Client: The target is adenylate kinase from Zixibacteria: MFLILLGPPGSGKGTQARYLESQLKSRHLSSGDILRAAVKNNTELGKKAKSYMDKGELVPDDLMIDFIKTEMADSKSSQGYLLDGFPRNLVQAEKLEQMLAQNGKRIDLVIKFSLPEEMLIKRLTGRLVCPRCNSNFNLFLNPPQREGICDKCGGRLEKRKDDQEEVVRHRIKVYRKQTEPLEEYYRGKKKLAEVNASLSPEEVSQSIQALVRQKASG

The starting design is a 66-residue minibinder: MSEEERRERAKRIYKRLLEAYDFGDDDDEDDAEVWSEVIRFFRDYLGSFEPMTLEELLKILKEFID

The two are predicted to dock like this:
Amino acid sequence: MFLILLGPPGSGKGTQARYLESQLKSRHLSSGDILRAAVKNNTELGKKAKSYMDKGELVPDDLMIDFIKTEMADSKSSQGYLLDGFPRNLVQAEKLEQMLAQNGKRIDLVIKFSLPEEMLIKRLTGRLVCPRCNSNFNLFLNPPQREGICDKCGGRLEKRKDDQEEVVRHRIKVYRKQTEPLEEYYRGKKKLAEVNASLSPEEVSQSIQALVRQKASG
Amino acid sequence: MSEEERRERAKRIYKRLLEAYDFGDDDDEDDAEVWSEVIRFFRDYLGSFEPMTLEELLKILKEFID
């Protein structure tokens, strides 16, 4: 089964990818991890990607498809795939569909992580720093064990000035602008399903597994 | 003087956003600094920040580099 994970920064998408990889026995295909590994290992595809990056150019969509295709060829024992970070636009979504169809495969389900804007703002503005030892925490993503106290050195934690609500609101607007055409594309194909990302990680995982079971029986 | 600094700011921001776009990242603690700088850059040199895609942002920034 082929799943796509869509979610804004702070939505918990990465946490769910780890849960689902184990529970569905699916391979997590993170476009960033694949690209970083290929560049580090100096593979033929990595060399091509690096040449674009060195020129300050986007990695071409066809090259990103080749990365995904190669990872799928290496993972024949997997029961499915979890795509993360790709596709990011309609051109990529269409090219992905074409590549899968050539191999007799398709995207089965697209999971949209939904979160109230106020909660997303809280998660993104919850960043804390210890001025004594420079350790970083987050009230919602990586909270300290004791409120306001650094786990490492016992110093008093402070909020970062750069985590302004205004900046976070603009990030959310950019994300929505970027993802809206993808959501419409997959909704039109009746493949988009939303999950409530404000729930606990375990509850979110259960919701996704229920959607996967429903899709597999239909 | 200000034009050379503007161009160097644009280059720095462009490189960081390009990497974020190509690598696709779901844990973004370090991205807050990039986004603060993007918004300030647009306010300083374009007067405001309007919602747009990452591809549109990169295109605009490249015009300040080239």
């Amino acid at each position: 089964m082929f799943l796509i994970l869509l979610g804004p920064p702070g939505s918990g998408k990465g946490t769910q990818a780890r849960y689902l990889e184990s529970q569905l026995k699916s391979r997590h295909l993170s476009s960033g991890d694949i690209l970083r590994a290929a560049v580090k290992n100096n593979t033929e595809l990595g060399k091509k990607a690096k040449s674009y990056m060195d020129k300050g150019e986007l990695v071409p969509d066809d090259l990103m498809i080749d990365f995904i295709k190669t990872e799928m060829a290496d993972s024949k024992s997997s029961q499915g795939y979890l795509l993360d970070g790709f596709p990011r636009n309609l051109v990529q979504a269409e090219k992905l569909e074409q590549m899968l169809a050539q191999n007799g495969k398709r995207i089965d389900l697209v999971i949209k992580f939904s979160l109230p804007e106020e909660m997303l703002i809280k998660r993104l503005t919850g960043r804390l720093v210890c001025p004594r030892c420079n350790s970083n925490f987050n009230l919602f993503l990586n909270p300290p064990q004791r409120e306001g106290i650094c786990d490492k050195c016992g110093g008093r934690l402070e909020k970062r000035k750069d985590d302004q609500e205004e900046v976070v609101r603009h990030r959310i607007k950019v994300y929505r602008k970027q993802t809206e055409p993808l959501e419409e594309y997959y909704r039109g194909k009746k493949k988009l399903a939303e999950v409530n990302a404000s729930l606990s990680p375990e509850e979110v995982s259960q919701s996704i597994q229920a959607l996967v079971r429903q899709k597999a029986s239909g | 003087m200000s034009e050379e600094e503007r161009r160097e700011r644009a280059k720095r921001i462009y490189k960081r956003l390009l990497e974020a776009y190509d690598f696709g990242d779901d844990d973004d603690e370090d991205d807050a600094e990039v986004w603060s700088e993007v918004i300030r850059f647009f306010r300083d040199y374009l007067g405001s920040f309007e919602p747009m895609t990452l591809e549109e942002l990169l295109k605009i920034l490249k015009e300040f580099i080239d």

Where does it sit?

Consultant: Binder helix 1 lies against target L35, M53, L58 and R88. An acidic loop reaches toward target P9, R127 and R171, while helix 2 and the following stretch cover the target helix from E166 to Q178. All structures and outcomes here are computed, with no experimental check.

Client: In the first trial, is A to L at position 32 likely to hurt the interaction?

Consultant: No, it is predicted to help greatly. In the binder's loop, alanine only grazes the target, whereas leucine packs against target R127 and V168, probably filling space a methyl group leaves empty. This becomes the working design.

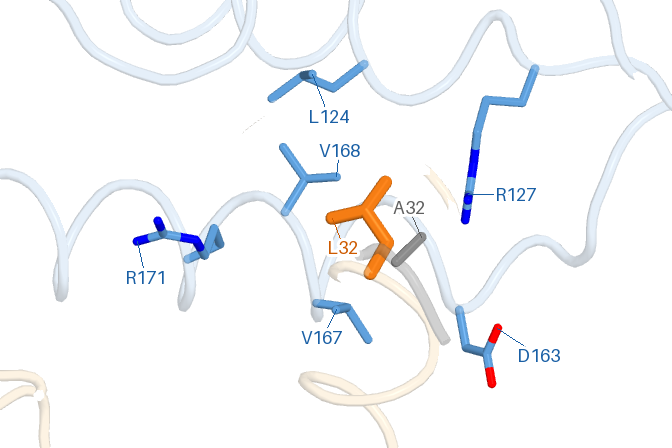
A to L at position 32 near target R127 and V168, with the old side chain gray, the new orange and target residues blue. Here and below, any dashes link polar atoms that lie close in one sampled model; the discussion ignores those that don't recur across predictions.

Client: Do D to S at position 22 and L to A at position 54 together gain affinity?

Consultant: No, predicted affinity falls. In helix 1, serine loses aspartate's packing and hydrogen bond with target V59. In helix 3, alanine loses leucine's packing on target V174. Either shortening could be responsible.

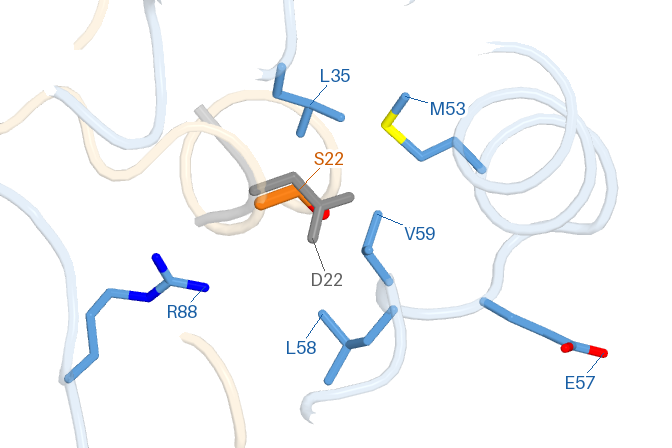
D to S at position 22, near target L58 and V59.

Client: Would W to E at position 35 with I to Q at position 39 mature affinity?

Consultant: No, predicted affinity erodes sharply, and no reliable pose emerges. In helix 2, W35 covers target R171 and V174, and I39 covers target V167 and H170. Polar replacements presumably suit this largely nonpolar face poorly.

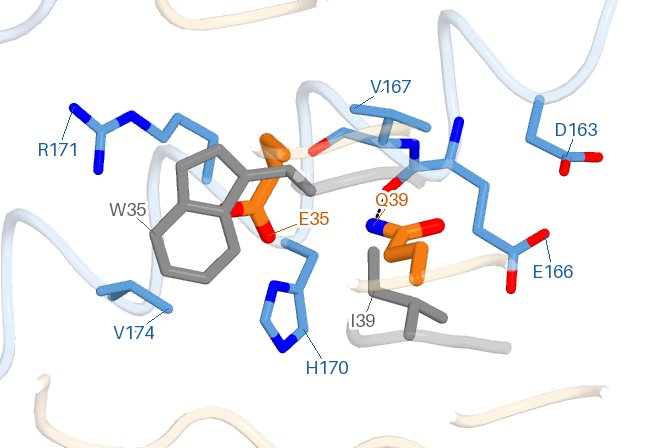
W to E at position 35 and I to Q at position 39, near target V167, H170, R171 and V174.

Client: Claim: F to L at position 23 with D to I at position 31 beats the working design. Agree?

Consultant: Disagree; modelled binding is worse. In helix 1, leucine keeps target L35 and R36 but loses the ring's contacts with target G32 and M53. In the loop, isoleucine cannot keep aspartate's salt bridge to target R171. Both losses may matter.

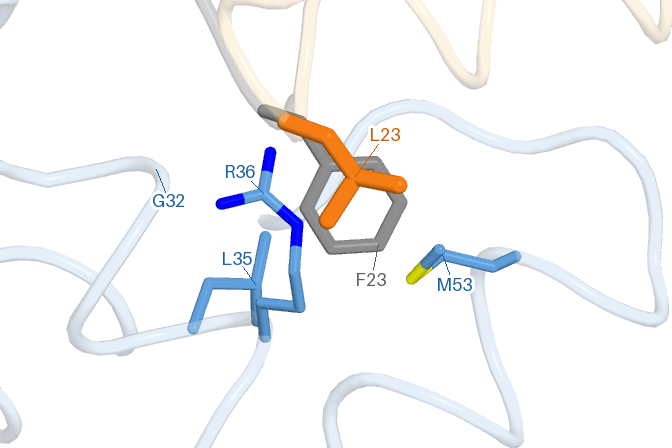
F to L at position 23, near target G32, L35, R36 and M53.

Client: M to F at position 52 with T to I at position 53: keep or toss?

Consultant: Toss; predicted binding is far worse. In the loop before helix 3, M52 only brushes the target, while T53 rests on target K177 and Q178. The variant has no dependable pose, so contacts cannot explain the drop.

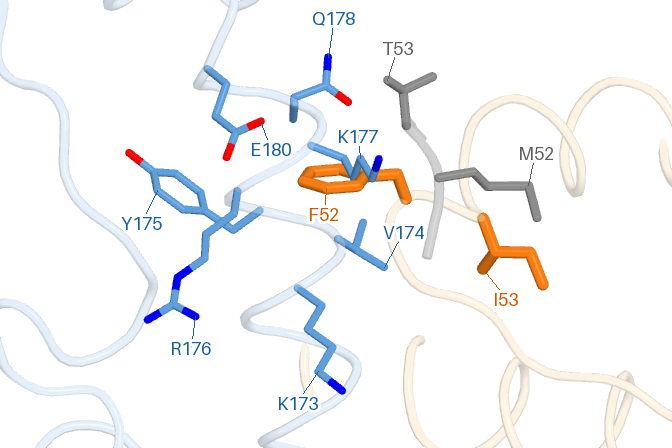
M to F at position 52 and T to I at position 53, overlaid on the earlier pose near target K177 and Q178.

Client: Does L to I at position 32 with F to L at position 49 bind more tightly or more loosely?

Consultant: More loosely, by prediction. Isoleucine keeps target R127 but loses V168, and leucine at loop position 49 keeps target H170 but loses V174. Both remain hydrophobic, which suggests that shape and reach matter too.

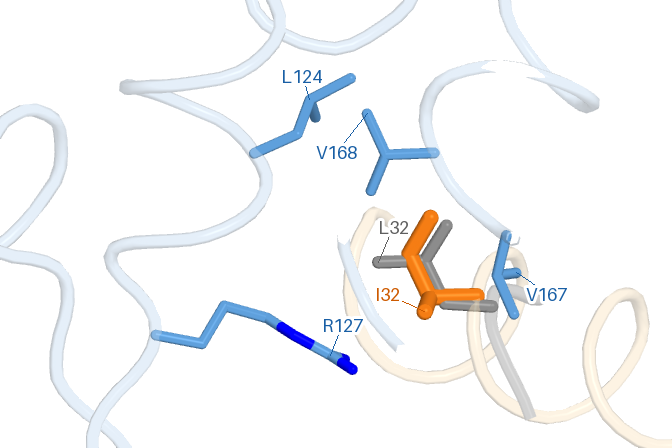
L to I at position 32, near target R127 and V168.

Client: Is T to E at position 53 likely to hurt?

Consultant: No, predicted binding stays about the same. Glutamate still packs on target Q178 but leaves K177, forming no salt bridge with it. The working design keeps threonine.

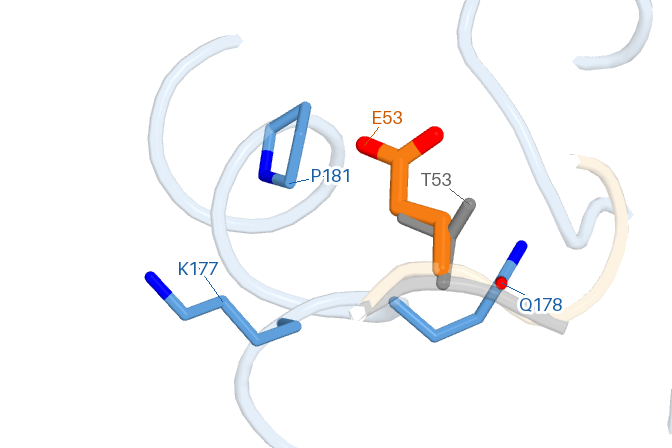
T to E at position 53, near target K177 and Q178.

Client: Are R to M at position 43 and P to E at position 51 an affinity gain?

Consultant: No, they reduce predicted affinity. Methionine in helix 2 forfeits arginine's salt bridge with target E166. Loop glutamate packs on target K173 as proline does, though it is more flexible. The lost charge pair is a plausible but unisolated cause.

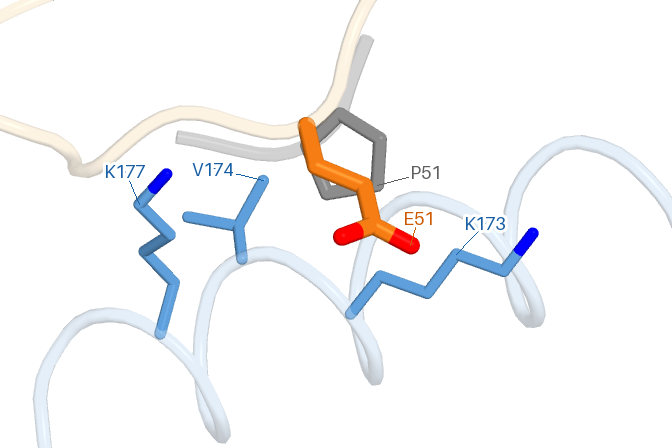
P to E at position 51, near target K173.

Client: Would Y to N at position 21 with F to Q at position 23 count as affinity maturation?

Consultant: No, modelled affinity erodes. In helix 1, Y21 packs on target L58 and hydrogen-bonds to target N89, while F23 covers target L35, R36 and M53. The smaller amides hardly reach the target, and neighboring binder D22 also loses target V59.

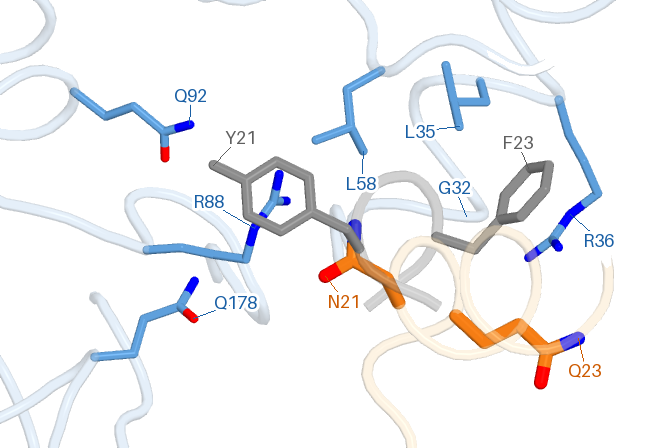
Y to N at position 21 and F to Q at position 23, near target L35, R36, L58 and R88.

Client: Claim: L to K at position 32 with M to D at position 52 binds better. Agree?

Consultant: Disagree; it is predicted to be far worse, with no trustworthy pose. Lysine would put a positive charge where leucine meets target R127 and V168, a likely mismatch, though aspartate may contribute.

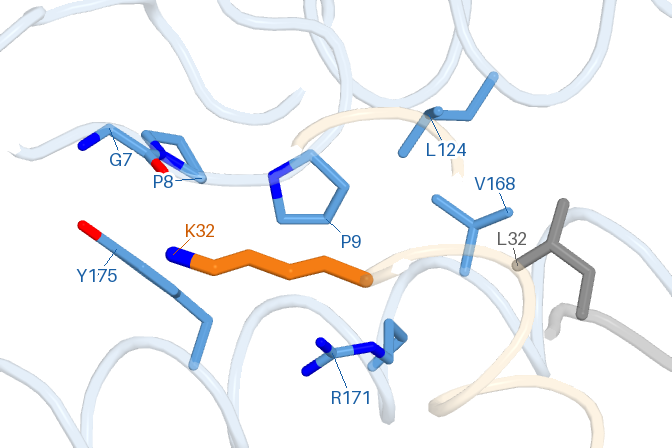
L to K at position 32, overlaid on the earlier pose near target V168 and R171.

Client: K to L at position 62: keep or toss?

Consultant: Either; predicted binding hardly moves. This helix 3 lysine only skims target G56, and leucine finds no lasting contact. Lysine stays.

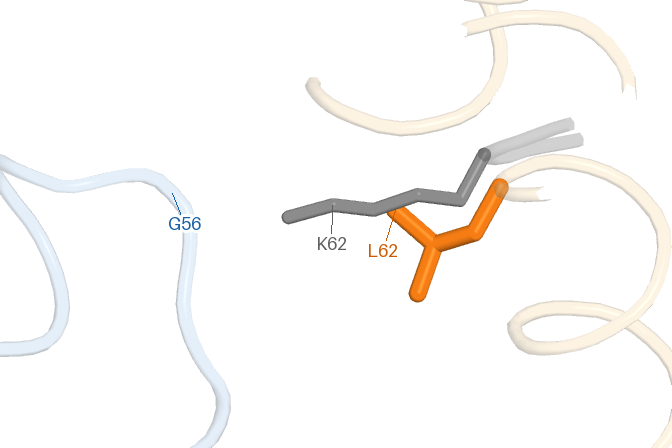
K to L at position 62, near target G56.

Client: Is binding tighter or looser with Y to A at position 14 and L to F at position 57?

Consultant: Far looser in the prediction, with no settled pose. Alanine removes the helix 1 ring that packs and hydrogen-bonds at target G56. In helix 3, L57 lightly touches target V174, and phenylalanine might crowd its surroundings. Their effects cannot be separated.

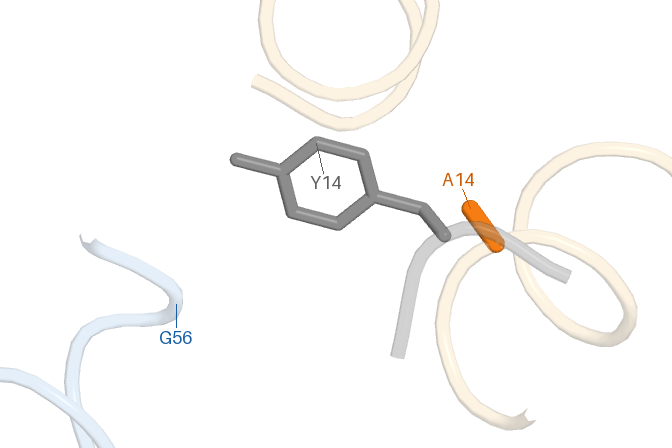
Y to A at position 14, overlaid on the earlier pose near target G56.

Client: Is I to L at position 39 with M to Q at position 52 likely to hurt?

Consultant: Yes, predicted binding is worse. Leucine keeps target V167 and H170 and adds E166, while glutamine stays as peripheral as methionine. The contacts do not explain this loss.

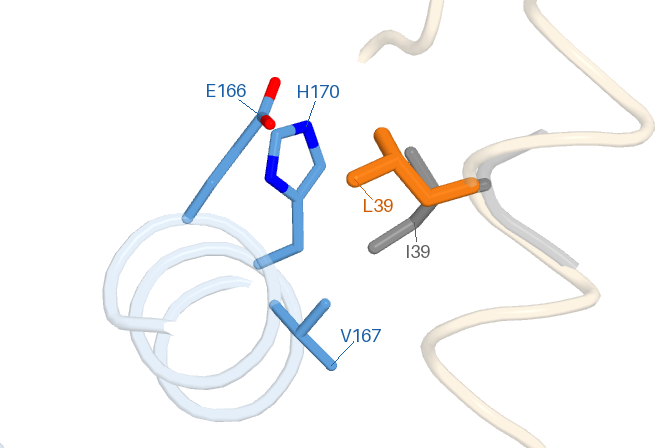
I to L at position 39, near target E166, V167 and H170.

Client: Is L to K at position 57 a gain-of-affinity mutation?

Consultant: No, predicted affinity drops steeply, leaving no reliable pose. Since leucine makes so little contact with target V174, it may mainly support the binder's own hydrophobic core, where a charge would be costly.

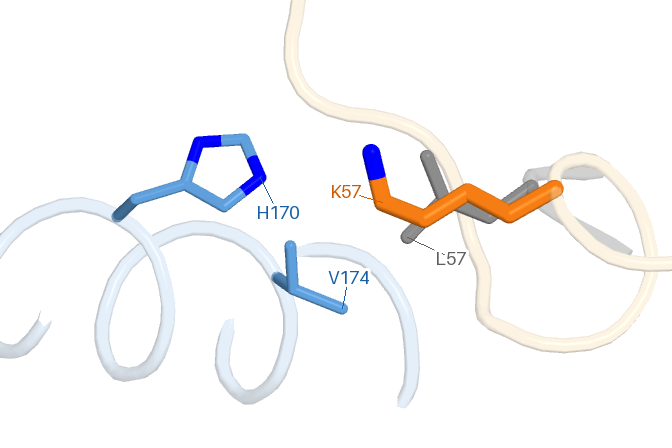
L to K at position 57, near target H170 and V174.

Client: Would D to Y at position 22 mature affinity?

Consultant: Yes, predicted affinity improves. Tyrosine keeps the packing and hydrogen bond at target V59 and adds target L35, M53 and L58. This hydrophobic patch probably suits a ring better than a short acid. The mutation joins the working design.

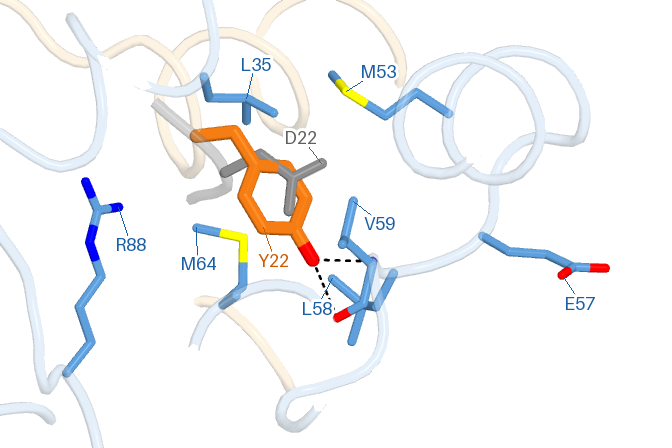
D to Y at position 22, near target L35, M53, L58 and V59.

Client: Claim: D to Y at position 26 with D to E at position 30 improves on that. Agree?

Consultant: Agree; modelled binding is better. Within the loop, D26 has only glancing contacts, whereas tyrosine packs on target R88, R171 and Y175; aromatic rings sit well against arginine. Glutamate preserves aspartate's contacts with target P9 and R127 and its salt bridge to R171. Tyrosine seems the likelier contributor, but neither is tested alone. Both are carried forward.

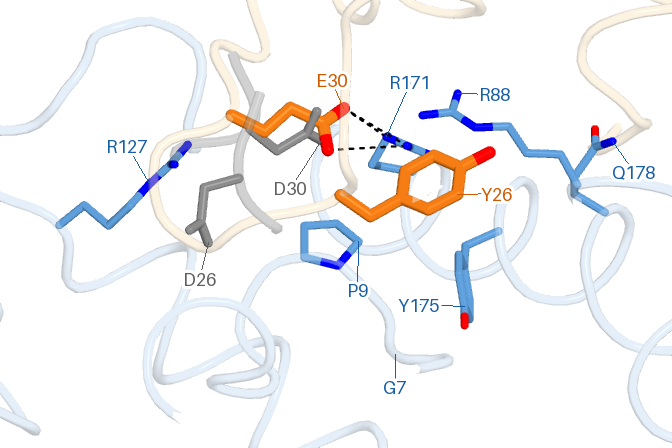
D to Y at position 26 and D to E at position 30, with the old binder overlaid on the new pose near target R88, R171 and Y175.

Client: F to V at position 23 with M to Q at position 52: keep or toss?

Consultant: Toss; predicted binding worsens. Valine gains a backbone hydrogen bond to target R88 but gives up the ring's packing on target L35, R36 and M53. Glutamine's contacts remain marginal, yet it appears in another weakened variant, so it may share responsibility.

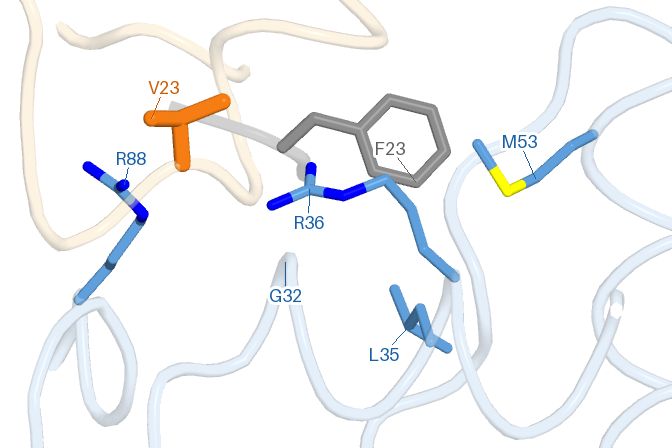
F to V at position 23, near target L35, R36, M53 and R88.

Client: Does W to E at position 35 alone bind more tightly or more loosely?

Consultant: Much more loosely, by prediction. Glutamate still touches target R171, reaches V167 and hydrogen-bonds to H170, but loses V174. Those contacts apparently cannot replace tryptophan's broad nonpolar surface.

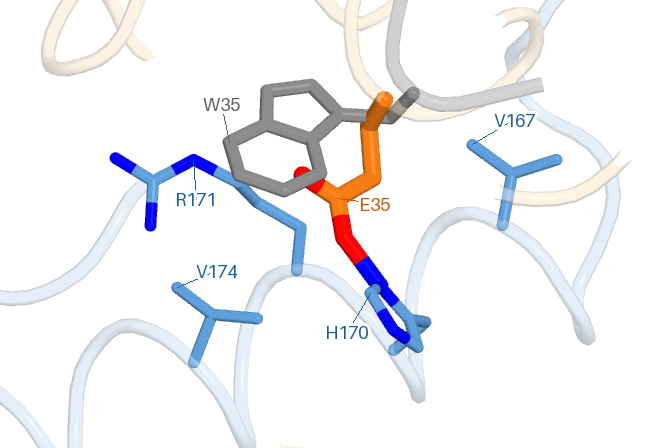
W to E at position 35, near target V167, H170, R171 and V174.

Client: Which design is best overall?

Consultant: The one combining A to L at position 32, D to Y at position 22, D to Y at position 26 and D to E at position 30. Its predicted binding far exceeds the start's, with a confidently modelled interface. Its sequence is: MSEEERRERAKRIYKRLLEAYYFGDYDDEEDLEVWSEVIRFFRDYLGSFEPMTLEELLKILKEFID

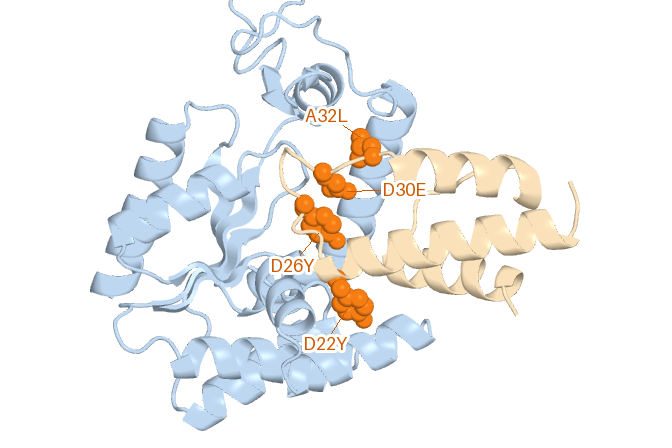
The final complex, with the target pale blue, the binder pale orange and side chains changed from the start as orange spheres.

Client: What does this target want from a binder?

Consultant: The predictions favor large, well-fitted side chains. Single mutations support binder Y22 against target L35, M53, L58 and V59; L32, finally packed near target V167 and R171; W35 over target R171 and V174; and L57, probably for the binder's fold.

Paired mutations point less firmly to aromatic rings at binder positions 14, 21, 23, 26 and 49, isoleucine at 39 and arginine at 43, facing target E166. An acid at binder position 30 keeps a salt bridge to target R171.

The predictions argue against charges at binder positions 35 and 57, and probably 32, and against shrinking the contacting rings. Binder positions 53 and 62 each tolerate the one mutation tried alone, without predicted gain.